The target was a bacterial DUF4160 domain-containing protein.

Target sequence: MPAITRFRGLNIGIYTADHRPAHVHVEGAGLLIVFYLNCWTGPVAIRESYGANSKTEKQVANFLNENLQLLCTAWENFHGDPT

Starting nanobody binder, numbered sequentially rather than by an antibody scheme: QVQLVESGGGSVQAGGSLRLSCAASGYTDSIYAFGWFRQAPGKEREGVAALFRSFGVTYYADSVKGRFTVSLDNAKNTVYLQMNSLKPEDTALYYCAARSSIDGLGLKAENFDYWGQGTQVTVSA

All structures and binding outcomes were computed, resting on a model's assessment of the interface rather than on measurement.

The first candidate swapped binder Val57 to Asp, and the predicted outcome was a large decline in binding. In the starting design, which served as the template, this CDR2 valine lay against target helix residues Thr73 and Ala74. The variant could not be placed reliably, probably because a carboxylate is costly to bury against a largely nonpolar surface.

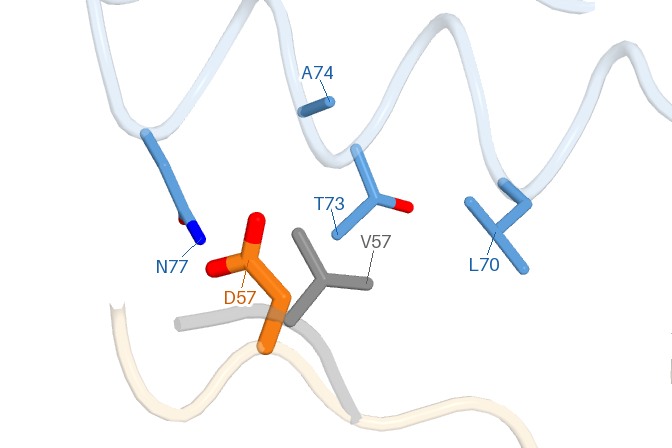
Binder Val57 to Asp, overlaid on the template pose near target Leu70, Thr73, Ala74 and Asn77, with the old side chain gray, the new one orange and target residues blue. Only one of the repeated predictions is pictured each time, with dashes for its possible hydrogen bonds; only those that persist from model to model count as bonds in the text.

The Asp103 to Ser variant of the binder lost much of its predicted affinity. Asp103, in CDR3, had rested against target Arg6 and formed a salt bridge with it. Serine, short and uncharged, could not supply that attraction, which may explain why no dependable pose emerged.

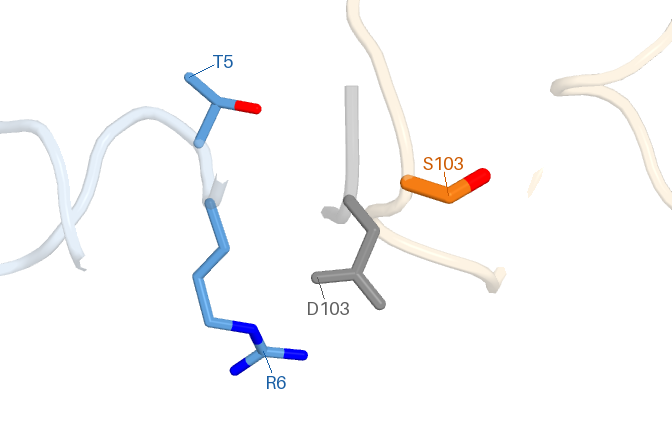
Binder Asp103 to Ser, overlaid on the template pose beside target Thr5 and Arg6.

Modeling suggested that swapping binder Tyr32 to Phe greatly loosened binding relative to the template. This CDR1 tyrosine had hydrogen bonded to the backbone of target Ile4, and the variant's position was uncertain. Since phenylalanine lacks only the hydroxyl, that bond appeared to be an important anchor.

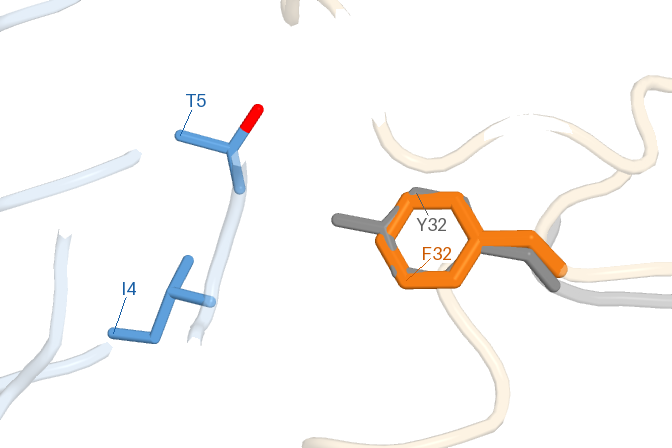
Binder Tyr32 to Phe, beside target Ile4 and Thr5.

Taken together, the binder swaps Phe55 to Trp, Tyr59 to Arg and Asp103 to Glu strengthened the predicted interaction. In CDR2, Trp55 kept phenylalanine's contacts with target Ile4, Leu70 and Ala74 and its backbone hydrogen bond to Asn77, lost Phe78, and added a hydrogen bond to the Ile4 backbone. Arg59, in the same loop, lay against target Leu70 as tyrosine had, and also hydrogen bonded to Asn67. Glu103 gave up the salt bridge but still touched target Arg6, while reaching Phe7 and hydrogen bonding to the Arg8 backbone. The new polar contacts may have helped, although no single swap could be credited. This candidate became the template, carrying all three forward.

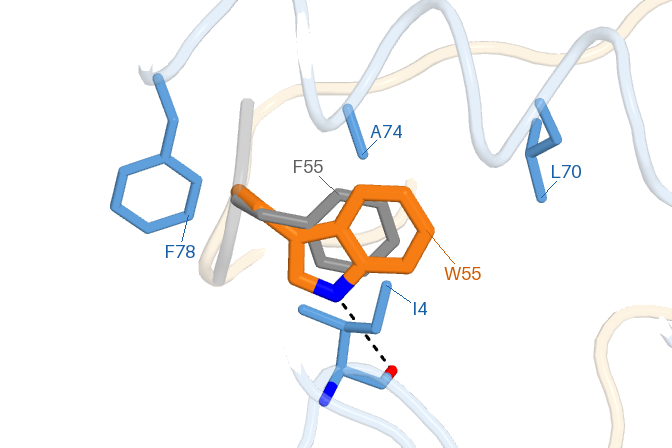
Binder Phe55 to Trp, among target Ile4, Leu70, Ala74 and Phe78.

Swapping binder Arg53 to Ile left the modeled complex about as stable as before. Neither side chain made a persistent target contact from this CDR2 position, which probably explained the tolerance. The template kept Arg53.

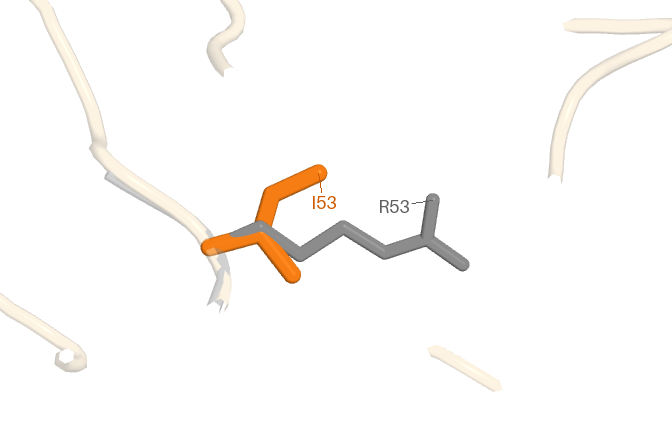
Binder Arg53 to Ile, with no target residue close enough to be drawn.

Another candidate changed binder Phe52 to Gly, Thr58 to His and Ile102 to Arg, and predicted binding declined sharply. In CDR2, Phe52 had pressed against target Leu70, which Thr58 only grazed. In CDR3, Ile102 had lain along target strand residues Thr5 and Arg6, hydrogen bonding to both through its backbone. The variant had no reliable pose. Removing the ring or placing a positive charge beside Arg6 could each have contributed, but the effects were not separable.

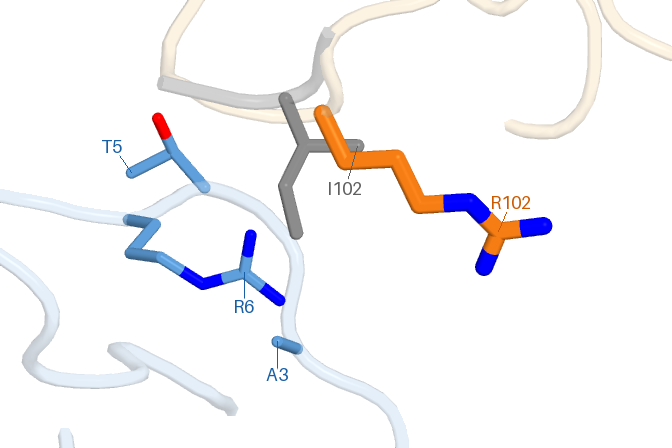
Binder Ile102 to Arg, overlaid on the template pose near target Ala3, Thr5 and Arg6.

The binder variant combining Phe52 to Val, Trp55 to Phe and Ile102 to Ser had far lower computed affinity, and its placement was unresolved. The swaps shrank the side chains covering target Leu70, Thr5 and Arg6, and removed the group that let Trp55 hydrogen bond to Ile4. Phe55 had been compatible with the starting complex, so the other two swaps were the likelier causes.

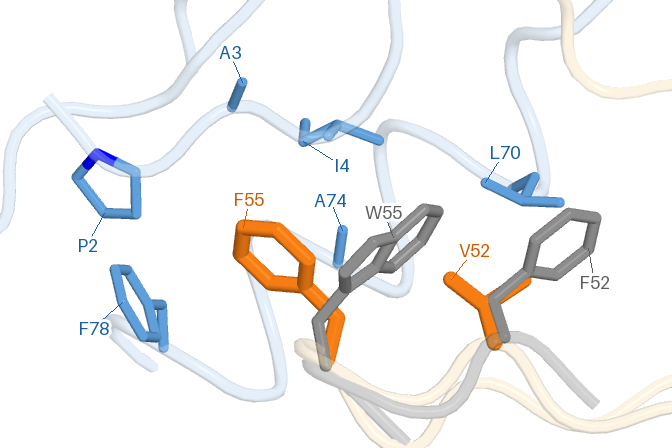
Binder Trp55 to Phe and Phe52 to Val, near target Ile4, Leu70, Ala74 and Phe78.

The model indicated that binder Trp55 to Phe, Ile102 to Thr and Glu103 to Met, made together, left binding much looser than in the template. No credible arrangement was found. Besides losing the tryptophan's bond to target Ile4, the candidate offered less nonpolar surface to Thr5 and Arg6 and lacked the carboxylate that had reached the Arg8 backbone. Any of these losses might have mattered.

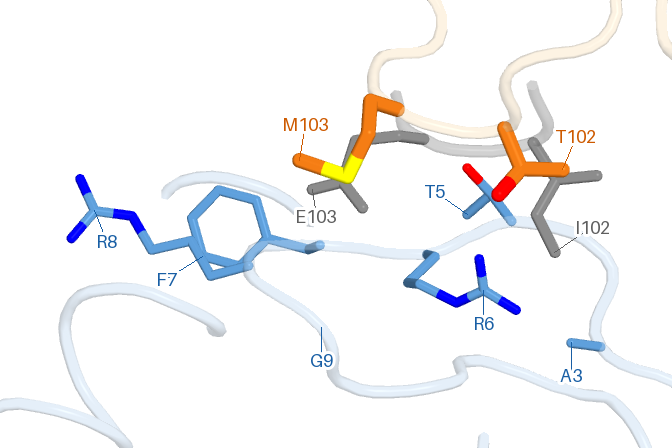
Binder Ile102 to Thr and Glu103 to Met, overlaid on the template pose along target Thr5, Arg6, Phe7 and Arg8.

The notable point about combining binder Trp55 to Phe, Glu103 to Tyr and Gly104 to Leu was that it severely weakened the predicted interaction. Gly104, in CDR3, had hydrogen bonded through its backbone to target Thr5 and the Arg6 backbone. Leucine may have crowded this close approach, while tyrosine removed the neighboring acid. With three swaps and no trustworthy pose, the cause remained open.

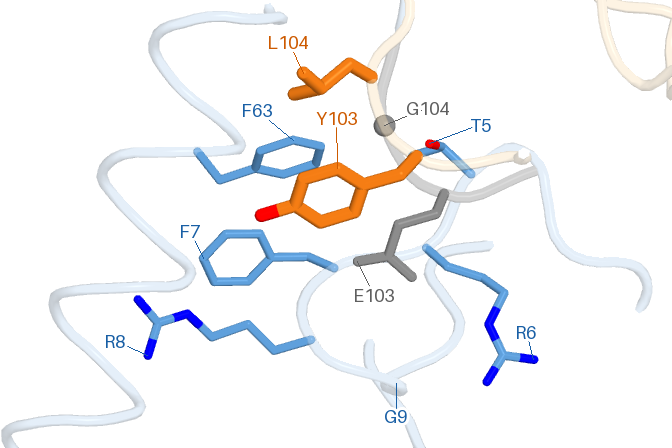
Binder Glu103 to Tyr and Gly104 to Leu, near target Thr5, Arg6, Phe7, Arg8 and Phe63.

Swapping binder Gly56 to Met left the computed stability of the complex essentially unchanged. In this template the CDR2 glycine only brushed target Asn77, and methionine did the same. The added side chain apparently found little to grip or obstruct, and Gly56 was retained.

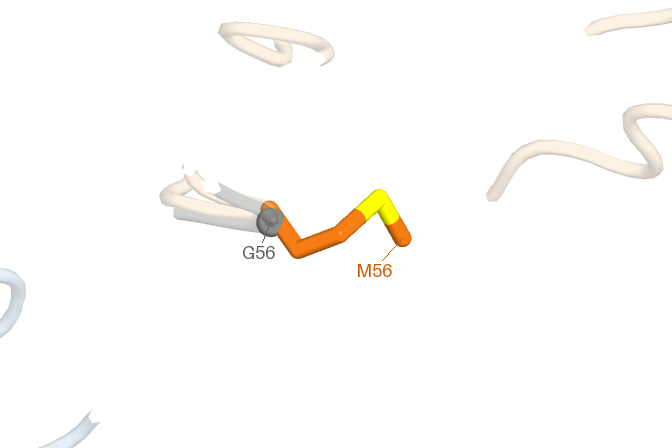
Binder Gly56 to Met, with no target residue near enough to be shown.

A further candidate changed binder Tyr32 to Leu, and the result was a steep decline in predicted binding. The template's tyrosine both touched target Ile4 and hydrogen bonded to its backbone, whereas the variant could not be positioned with confidence. As with phenylalanine, a purely nonpolar side chain seemed unable to replace one bearing a hydroxyl.

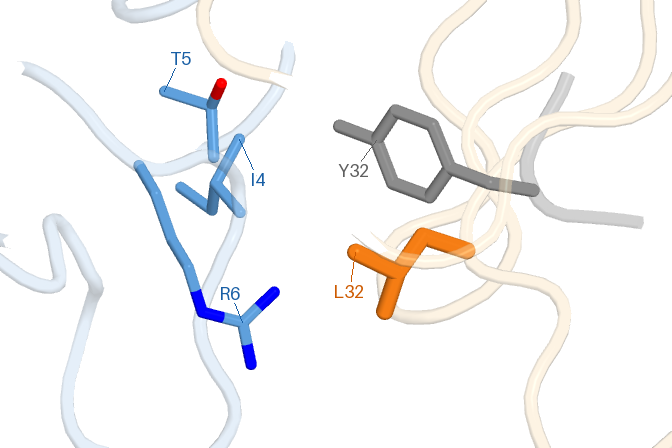
Binder Tyr32 to Leu, beside target Ile4, Thr5 and Arg6.

The variant with binder Phe52 to Val, Ile102 to Gly and Gly104 to Leu lost a great deal of modeled affinity and had no well-defined pose. It reduced the side chain facing target Leu70, deleted the one lying on Thr5 and Arg6, and added bulk where the two backbones met. Lost packing and crowding were both plausible, but neither was isolated.

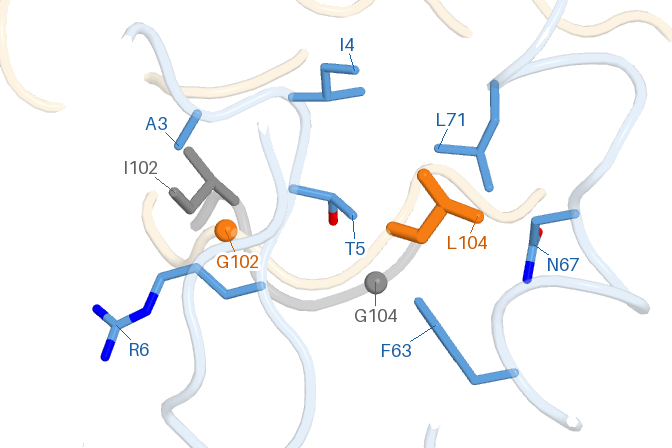
Binder Gly104 to Leu and Ile102 to Gly, near target Thr5, Arg6, Phe63 and Asn67.

Modeling suggested that binder Arg59 to Ser, Ile102 to Val and Glu103 to Leu together loosened binding substantially. The variant's orientation was uncertain. Serine was probably too short to reproduce arginine's contacts with target Asn67 and Leu70, and leucine could not hydrogen bond to the Arg8 backbone as glutamate had. The conservative valine swap could not be judged in that company.

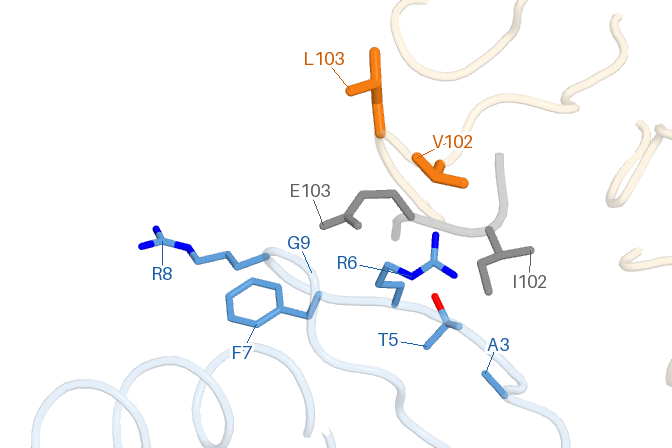
Binder Ile102 to Val and Glu103 to Leu, overlaid on the template pose along target Thr5, Arg6, Phe7 and Arg8.

The main finding for binder Glu103 to Pro was that it greatly weakened the computed interaction, leaving no convincing pose. Glutamate had spanned target Arg6, Phe7 and the Arg8 backbone. Proline may have distorted the loop, but since serine had also fared poorly here, loss of the acid was the simpler shared explanation.

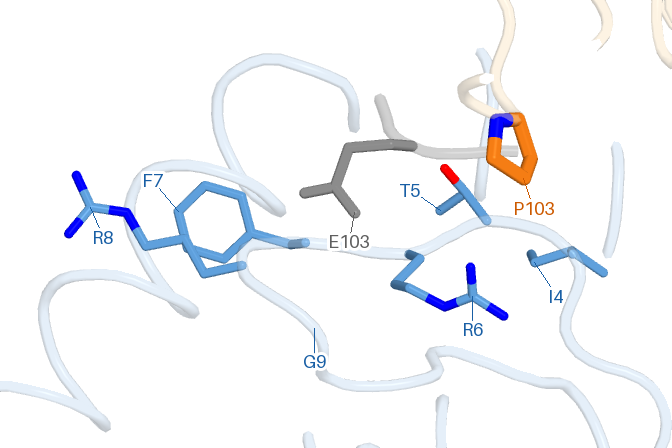
Binder Glu103 to Pro, overlaid on the template pose near target Arg6, Phe7 and Arg8.

Swapping binder Gly104 to Ser strongly destabilized the predicted complex. Glycine's hydrogen bonds to target Thr5 and Arg6 used only backbone atoms, which serine also has, yet the variant found no reliable position. The site probably had no room for even a small side chain, or required a backbone conformation that glycine adopts most easily.

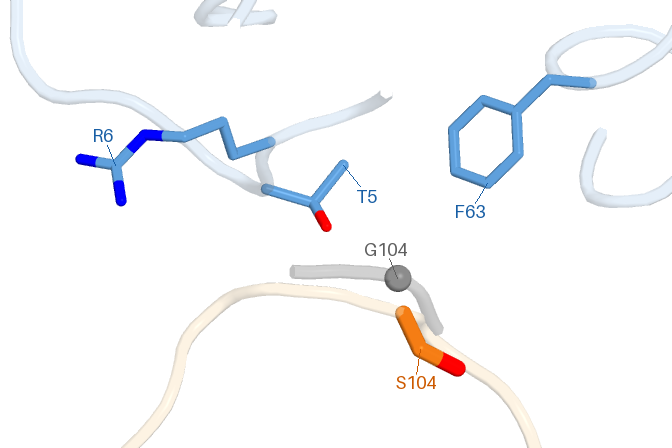
Binder Gly104 to Ser, near target Thr5, Arg6 and Phe63.

Another swap changed binder Gly104 to Ile, and predicted binding fell heavily, without a credible pose. A branched side chain presumably hindered the same backbone pairing with target Arg6. Being nonpolar rather than polar brought no evident relief.

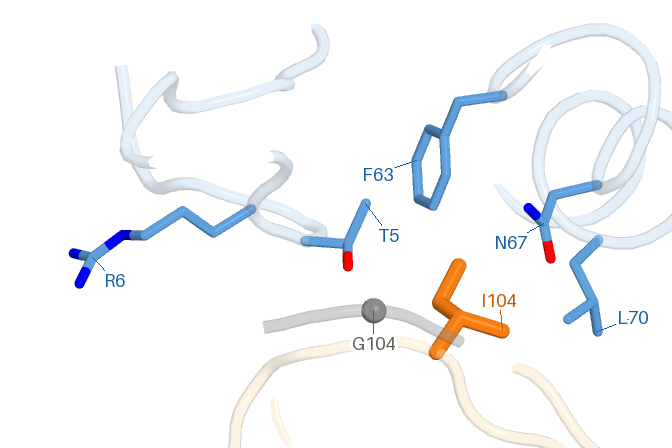
Binder Gly104 to Ile, near target Thr5, Arg6, Phe63, Asn67 and Leu70.

The Phe52 to Thr variant of the binder showed a large loss of expected affinity and could not be placed dependably. Phe52 had contacted only target Leu70, but this single swap showed that the position mattered. A broad ring probably covered that helix leucine, and perhaps braced the binder's own loops, in a way that threonine could not.

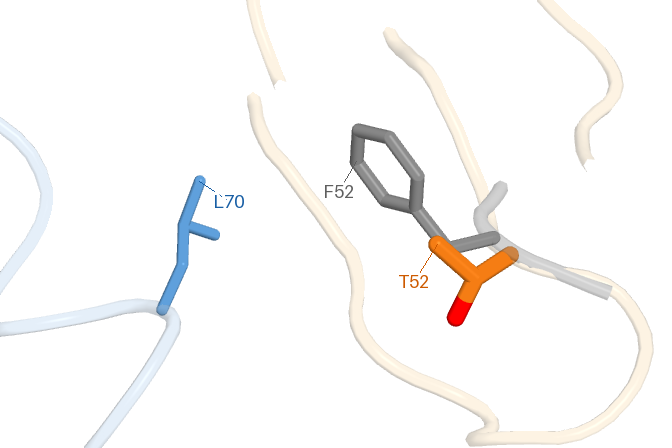
Binder Phe52 to Thr, facing target Leu70.

The modeled complex suggested that swapping binder Trp55 to Leu greatly tightened binding relative to the template. Leucine gave up tryptophan's hydrogen bond to target Ile4 and its contacts with Leu70 and Ala74. It still touched Ile4, kept the backbone hydrogen bond to Asn77 and reached Phe78, while binder Ile102 gained contact with target Ala3. These contacts did not fully explain the gain, since Phe55 had also touched Phe78. A more compact nonpolar side chain may have let the binder settle better between strand and helix. This candidate became the template.

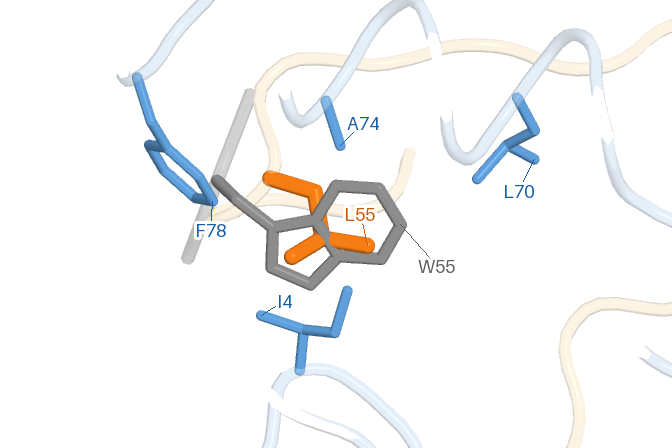
Binder Trp55 to Leu, among target Ile4, Leu70, Ala74 and Phe78.

The point to note about binder Gly104 to Arg was that it sharply weakened the predicted interaction. Glycine's backbone bonds to target Thr5 and Arg6 gave way to an unresolved pose. Charge repulsion from Arg6 was possible, but the similar results with serine and isoleucine pointed to a general intolerance of side chains here.

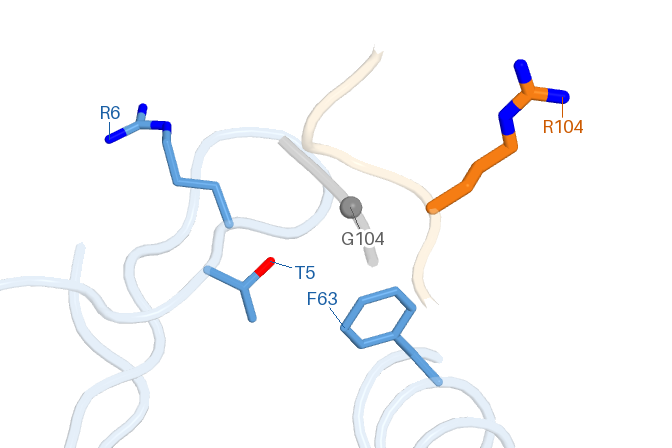
Binder Gly104 to Arg, near target Thr5, Arg6 and Phe63.

The best design overall was the Leu55 template, which differed from the starting binder by Phe55 to Leu, Tyr59 to Arg and Asp103 to Glu. Its predicted binding was far better than that of the start, although confidence in its interface was only moderate.

Final binder sequence: QVQLVESGGGSVQAGGSLRLSCAASGYTDSIYAFGWFRQAPGKEREGVAALFRSLGVTRYADSVKGRFTVSLDNAKNTVYLQMNSLKPEDTALYYCAARSSIEGLGLKAENFDYWGQGTQVTVSA

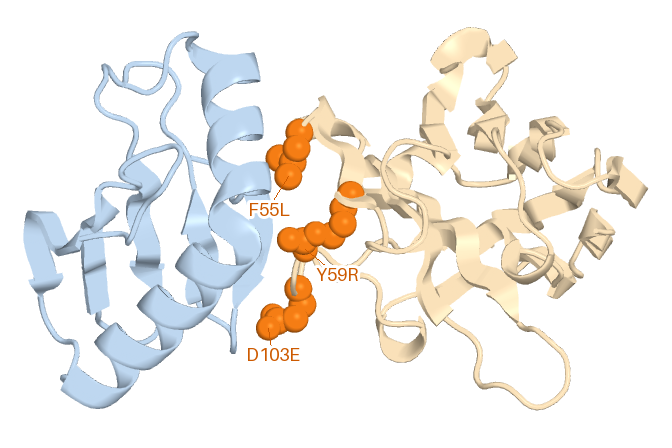
The whole final complex, with the target pale blue, the binder pale orange and the side chains that differ from the start shown as orange spheres.

The predictions favored a binder that engaged both the target's strand from Ile4 to Phe7 and its helical surface from Phe63 to Phe78. Along the strand, they favored binder Tyr32, whose hydroxyl could reach the Ile4 backbone, an acidic residue at 103 near Arg6 and Arg8, and glycine at 104 for close backbone pairing. Binder Ile102 supplied further backbone bonds and nonpolar cover, although it was only ever replaced alongside other swaps.

On the helical side, the predictions favored an aromatic ring at binder position 52 against target Leu70, compact leucine rather than tryptophan at 55 between Ile4 and Phe78, and a small nonpolar residue at 57 against Thr73 and Ala74. Binder Arg59 added a hydrogen bond to target Asn67, but its individual benefit was not established. Binder Leu105 touched target Thr5, Phe63, Asn67, Leu70 and Leu71 and was never varied. Binder positions 53 and 56 each tolerated the one swap tried. The changes to avoid, according to the model, were losing the hydroxyl at 32, the ring at 52 or the acid at 103, placing a negative charge at 57, and adding a side chain at 104.